The target is a DUF2867 domain-containing protein from Betaproteobacteria.

Target sequence: MSVQPDFSAIPLLVEASSCYPWQDCRSQPLPPGAPVADSASLLRVFSTAMPPWARALMRLRDLLVAPLGLKTAPAASASAEPFRVGQQLGVFRILHLGERDAVLGEDDRHLDFRLVLQWRPGRLQVSTLVRTHNLLGRTYLAAVTPFHHLIVAASIKRMAEALERG

Starting minibinder sequence: PSPELRRLAERAFREFERENRRQFREFERRREERGDGDDEDDAEDAIKFGRRILRMAARVLLIADLLDN

Every structure and binding effect described here is computed, not measured.

## Leu61 and Ala64

The starting binder, our first reference, has no reliable placement on the target. What happens with L61I and A64L in its second helix, which move a branch point and enlarge a small side chain?

The pair is predicted to impair binding and is dropped. The placement is still uncertain, so no contacts explain why.

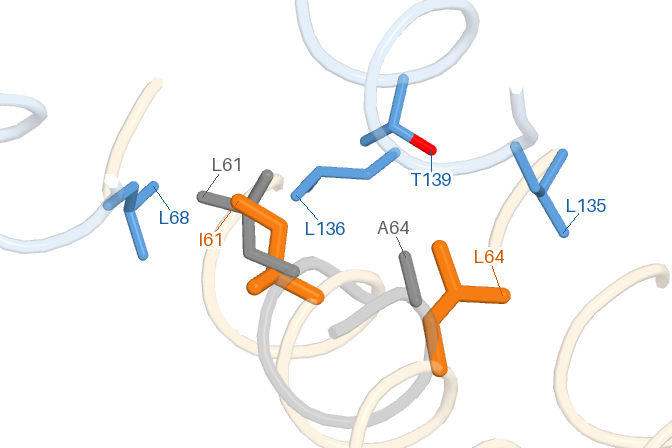
L61I and A64L with target Leu68, Leu135, Leu136 and Thr139, showing old side chains in gray, new ones in orange and target residues in blue. Here and below, any dashes link polar atoms that lie close in one sampled model; the text follows the consensus of the predictions, so the two can differ.

## Arg51 and Leu61

What if R51L removes a charge from the same helix while L61V shortens a side chain?

Together they are predicted to be harmless, but bring no gain. The binder still has no clear position, and the reference stays.

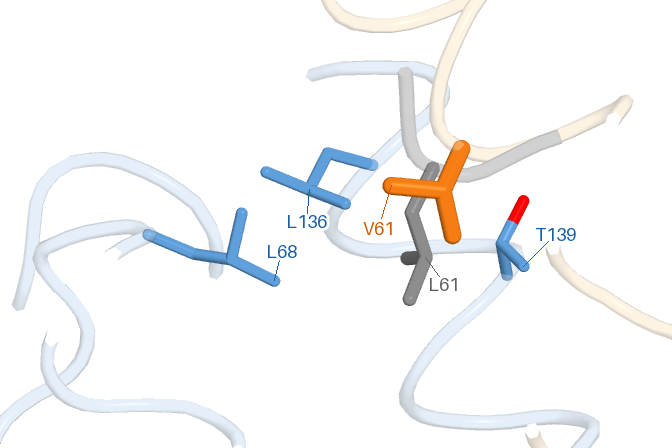
L61V with target Leu68, Leu136 and Thr139.

## Asp39 and Ala64

How about D39V and A64Y, which remove an acid and add an aromatic ring in helix 2?

This design is expected to hurt binding and is set aside, again without dependable contacts. Both designs that enlarge Ala64 fare worse, though neither tests it alone.

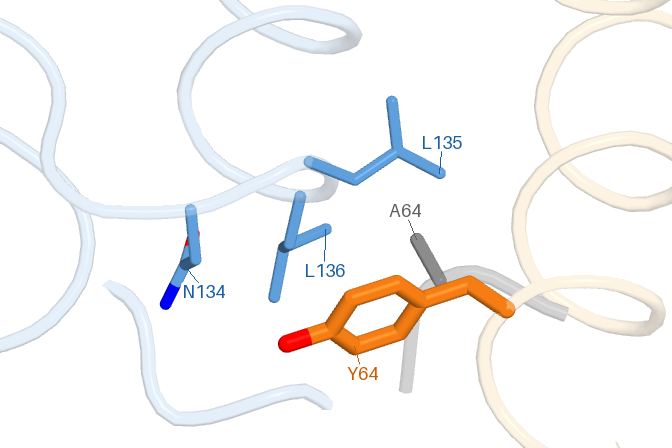
A64Y with target Asn134, Leu135 and Leu136.

## Phe27 and Phe49

Suppose F27L removes a ring from helix 1 and F49W enlarges one in helix 2. What follows?

The substitutions are predicted to be harmful, and neither is kept. With no trustworthy complex, the cause remains open.

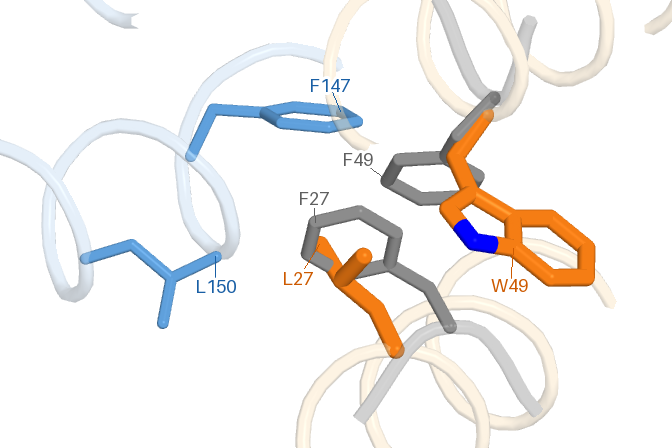
F27L and F49W with target Phe147 and Leu150.

## Ala46 and Ile47

What do A46V and I47M do, placing a branched side chain beside a flexible one in helix 2?

They are predicted to improve binding, and this design becomes the reference. The binder now has a defined position, with Val46 against target Trp53 and Leu57, and Met47 against target Leu57 and Leu60. The pair probably fits this hydrophobic helix face better, though we cannot divide the credit.

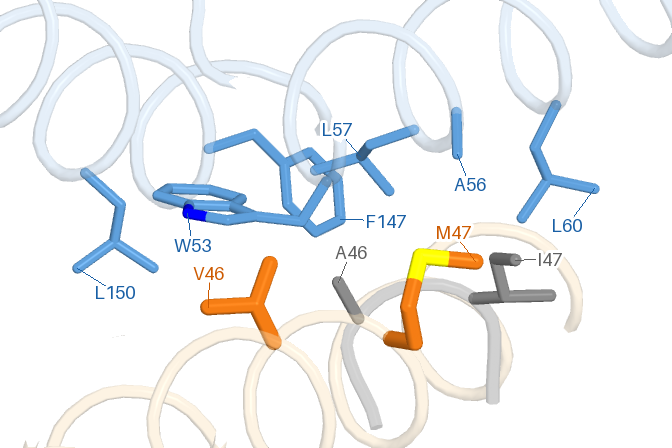
A46V and I47M with target Trp53, Leu57, Leu60 and nearby residues.

## Phe16 and Ile53

Binder Phe16 rests on target Ala142 and Ala143, and binder Ile53 on Ala143 and Phe147. How do the conservative substitutions F16Y and I53L fare?

They are predicted to impair binding severely, so the reference stands. The binder loses its defined placement. Perhaps the close nonpolar fit around target Ala143 cannot accept an added hydroxyl, a shifted branch, or both.

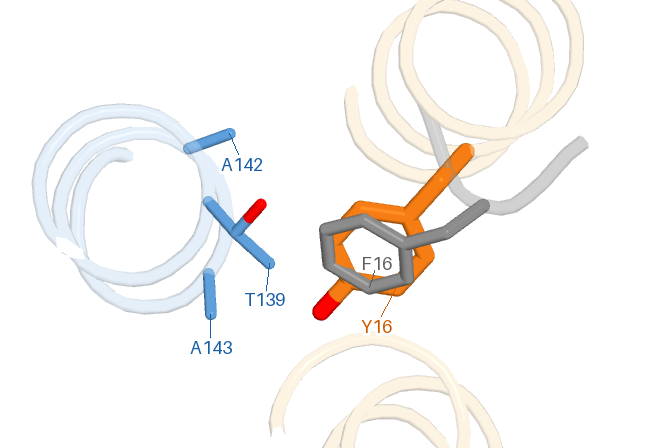
F16Y with target Thr139, Ala142 and Ala143.

## Val60

Val60, in binder helix 2, lies against target Thr139. What does the polar substitution V60Q do?

It is expected to help, and joins the reference. Gln60 only grazes Thr139, and binder Ile53 leaves target Ala143, but binder Phe49, Leu54 and Leu61 now meet target Leu150, Phe147 and Tyr140, respectively. The benefit may come from the helix settling differently.

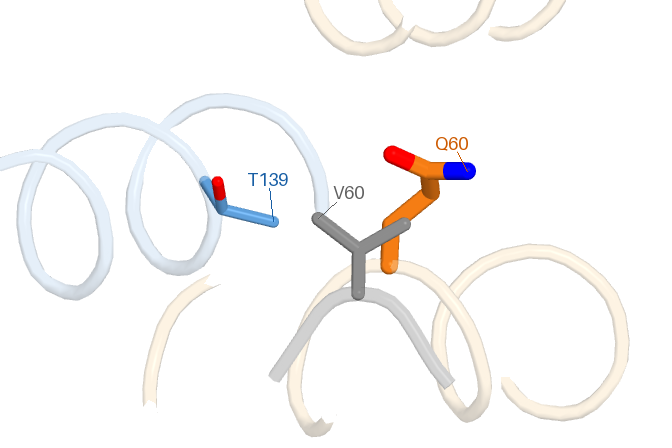
V60Q with target Thr139.

## Phe13 and Arg51

Binder Phe13 sits among target Leu135, Arg138, Thr139 and Ala142, while binder Arg51 brushes Leu60. What comes of F13D with R51W?

The pair is predicted to be harmful and is discarded. Trp51 leans on Leu60, and Asp13 keeps Leu135 and hydrogen-bonds to Thr139. However, Asp13 misses Arg138 and Ala142, and binder Glu10 loses its salt bridge to Arg138. Losing the ring and the bridge probably outweighs the gains.

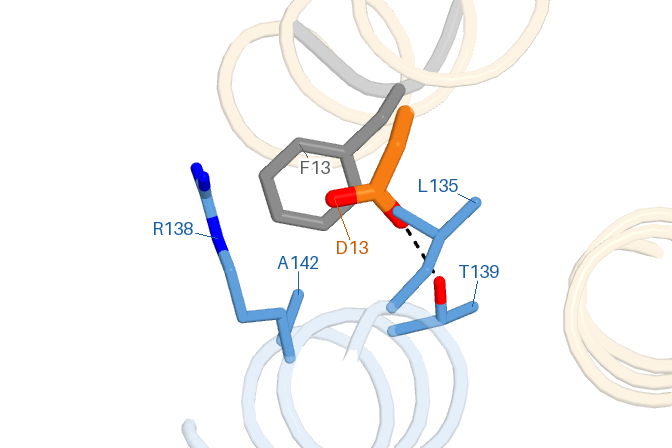
F13D with target Leu135, Arg138, Thr139 and Ala142.

## Asp42 and Gly50

In binder helix 2, Asp42 makes no lasting contact and Gly50 skims target Leu57 and Phe147. What would you expect from D42F and G50A?

They are predicted to be helpful, and both enter the reference. Phe42 meets target Trp53 and Ala50 meets Phe147, although binder Phe49 and Leu54 release target Leu150 and Phe147. Covering aromatic surface may contribute, as may alanine's greater preference for helices.

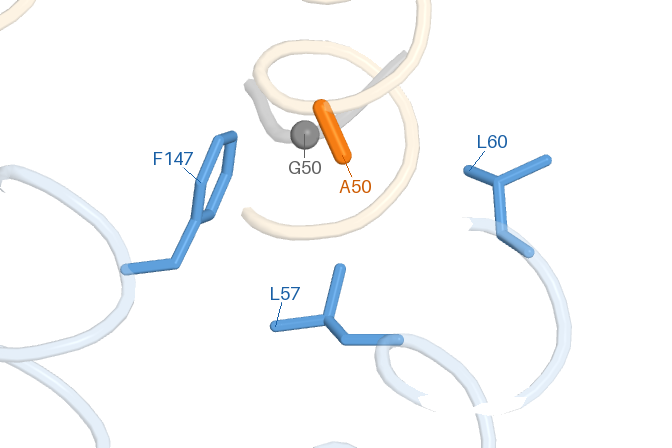
G50A with target Leu57, Leu60 and Phe147.

## Glu10

Glu10, in binder helix 1, forms a salt bridge with target Arg138. What is the effect of E10V?

The substitution is predicted to impair binding, so glutamate stays. Val10 finds no stable partner, and binder Leu54 loses target Leu64. Because this change comes alone, it suggests that the charge pair matters.

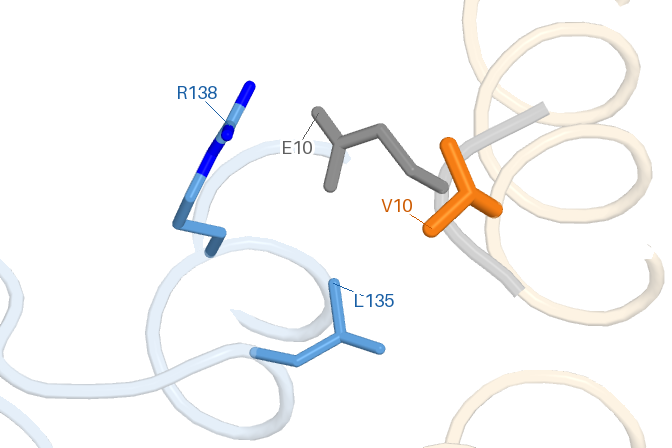
E10V with target Leu135 and Arg138.

## Ala50 and Asp68

Binder Ala50 contacts target Phe147. Binder Asp68 lies against target Asn134 and Leu135 and hydrogen-bonds to the backbone of Leu135 and Leu136. Where do A50G and D68A lead?

They are expected to hurt greatly, and the reference holds. Gly50 only brushes target Leu57, Leu60 and Phe147, while Ala68 makes no lasting contact. Aspartate suits the exposed backbone amides at the start of a helix, so a lost cap may be costly here, though the glycine could share the blame.

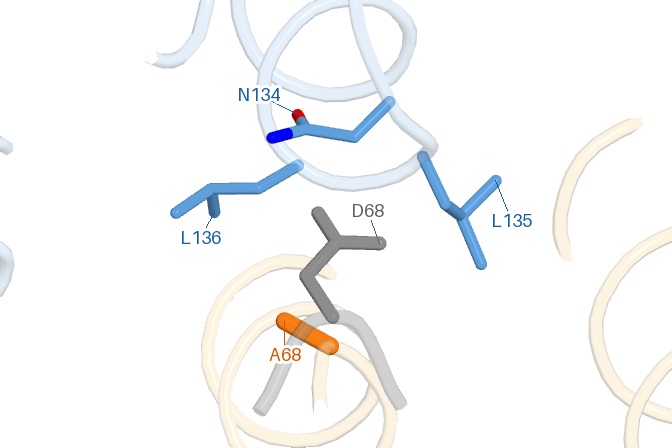
D68A with target Asn134, Leu135 and Leu136.

## Ala9 and Phe24

In binder helix 1, Ala9 grazes target Leu135, and Phe24 covers target Pro146, His149 and Leu150. What about A9P with F24L?

This design is predicted to be very harmful and is not kept. Both positions retain their partners. Binder Phe13 loses Leu135, while binder Phe49 and Leu54 regain target Leu150 and Phe147. These shifts hardly explain so large an effect; proline may distort the helix, or leucine may fill the site less well.

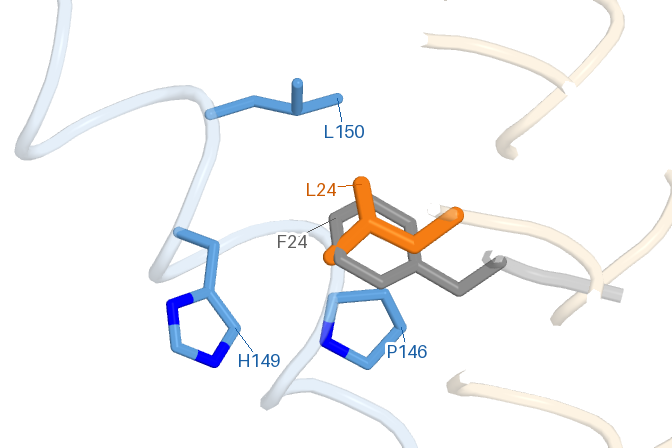
F24L with target Pro146, His149 and Leu150.

## Asn20 and Val46

Binder Asn20 hydrogen-bonds to the backbone of target Ala142, and binder Val46 touches Trp53, Leu57 and Leu150. How does the complex respond to N20M and V46W?

They are predicted to impair binding sharply, leaving the reference unchanged. Met20 gives up the hydrogen bond and only skims target Ala142 and Ala143. Trp46 adds target Phe147 and contacts appear elsewhere, but binder Met47 loses Leu57. The bulky indole may disturb a snug fit.

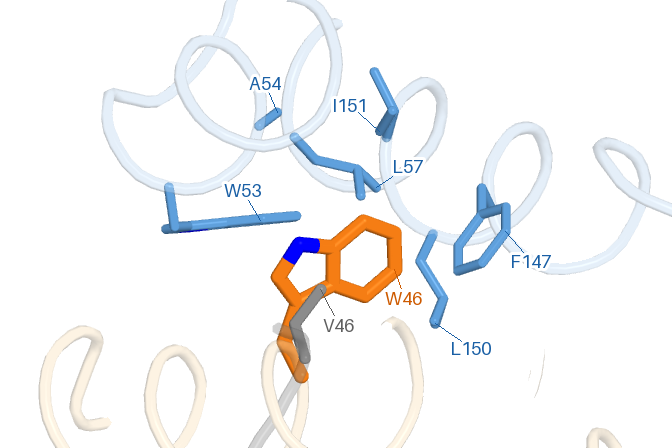
V46W with target Trp53, Leu57, Phe147, Leu150 and nearby residues.

## Phe27 and Ala64

Binder Phe27 meets target Leu150, and binder Ala64 nestles against Leu135 and Leu136. What if F27Y and A64S add a hydroxyl to each?

The additions are expected to hurt and are dropped. The old contacts persist, Ser64 hydrogen-bonds to target Thr139, and binder Gln60 and Asp65 settle against Thr139 and Leu136. The contacts offer no explanation, but stripping water from hydroxyls beside leucines may cost more than it returns.

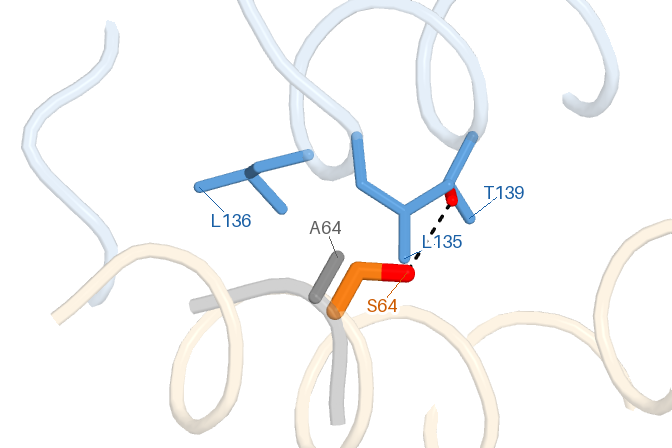
A64S with target Leu135, Leu136 and Thr139.

## Glu28 and Asp39

Neither Glu28 in binder helix 1 nor Asp39 in helix 2 consistently touches the target. What do E28L and D39E change?

The pair is predicted to improve binding and is carried forward. Glu39 forms a salt bridge with target Arg158, plausibly because the extra methylene extends its reach. Leu28 has no steady partner, but could contribute by stabilizing its helix.

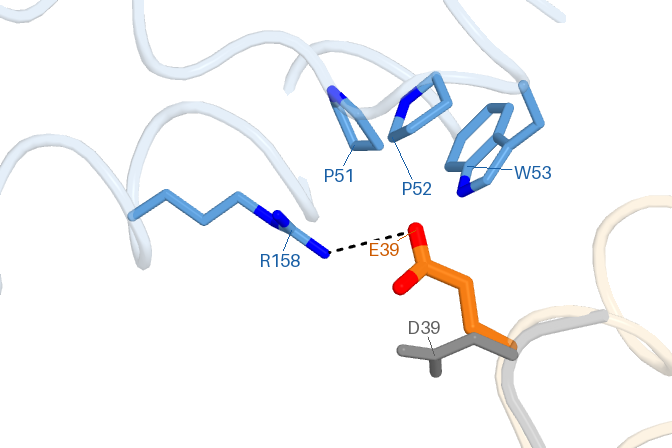
D39E with target Pro51, Pro52, Trp53 and Arg158.

## Asn20 and Phe24

Binder Asn20 still bonds to the backbone of target Ala142, and binder Phe24 covers Pro146, His149 and Leu150. What happens with N20V and F24Y?

Together they are expected to help, giving a new reference. Val20 trades the hydrogen bond for contact with Pro146, Tyr24 keeps the ring's partners, and binder Phe16 gains target Thr139. Compact valine may fit against the proline better than the earlier methionine, though neither is tested alone.

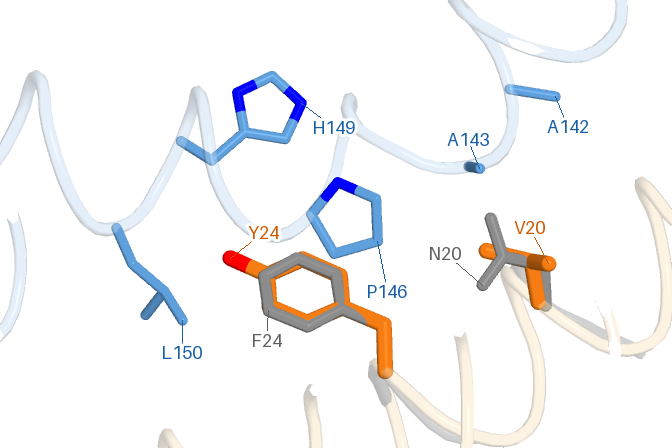
N20V and F24Y with target Ala142, Ala143, Pro146, His149 and Leu150.

## What the target wants

The best design carries N20V, F24Y, E28L, D39E, D42F, A46V, I47M, G50A and V60Q, which together are predicted to improve binding greatly over the start.

Its sequence: PSPELRRLAERAFREFEREVRRQYREFLRRREERGDGDEEDFAEDVMKFARRILRMAARQLLIADLLDN

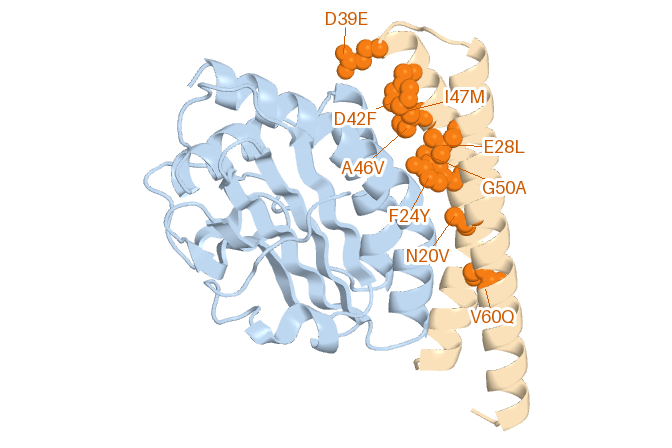
The final complex, with the target pale blue, the binder pale orange and side chains that differ from the start as orange spheres.

So what do the predictions favor? Chiefly, they favor a closely fitted hydrophobic face across both binder helices. In helix 1, aromatic rings at 13, 16, 24 and 27 and a valine at 20 follow the target from Leu135 to Leu150. In helix 2, Phe42, Val46 and Met47 cover target Trp53 and Leu57, Ala50 and Ile53 meet target Phe147, and a small Ala64 lies against target Leu135 and Leu136.

Around this face, they favor binder acids with specific partners: Glu10 for target Arg138, Glu39 for Arg158, and Asp68 for the backbone of Leu135 and Leu136. Glutamine is preferred to valine at binder position 60.

The predictions disfavor designs that remove the acid at 10 or 68, lose the ring at 13 or 24, put proline at 9, tryptophan at 46 or glycine at 50, enlarge Ala64, or combine F16Y with I53L. Apart from the one at position 10, these warnings come from paired substitutions, so blame for any single change remains an inference.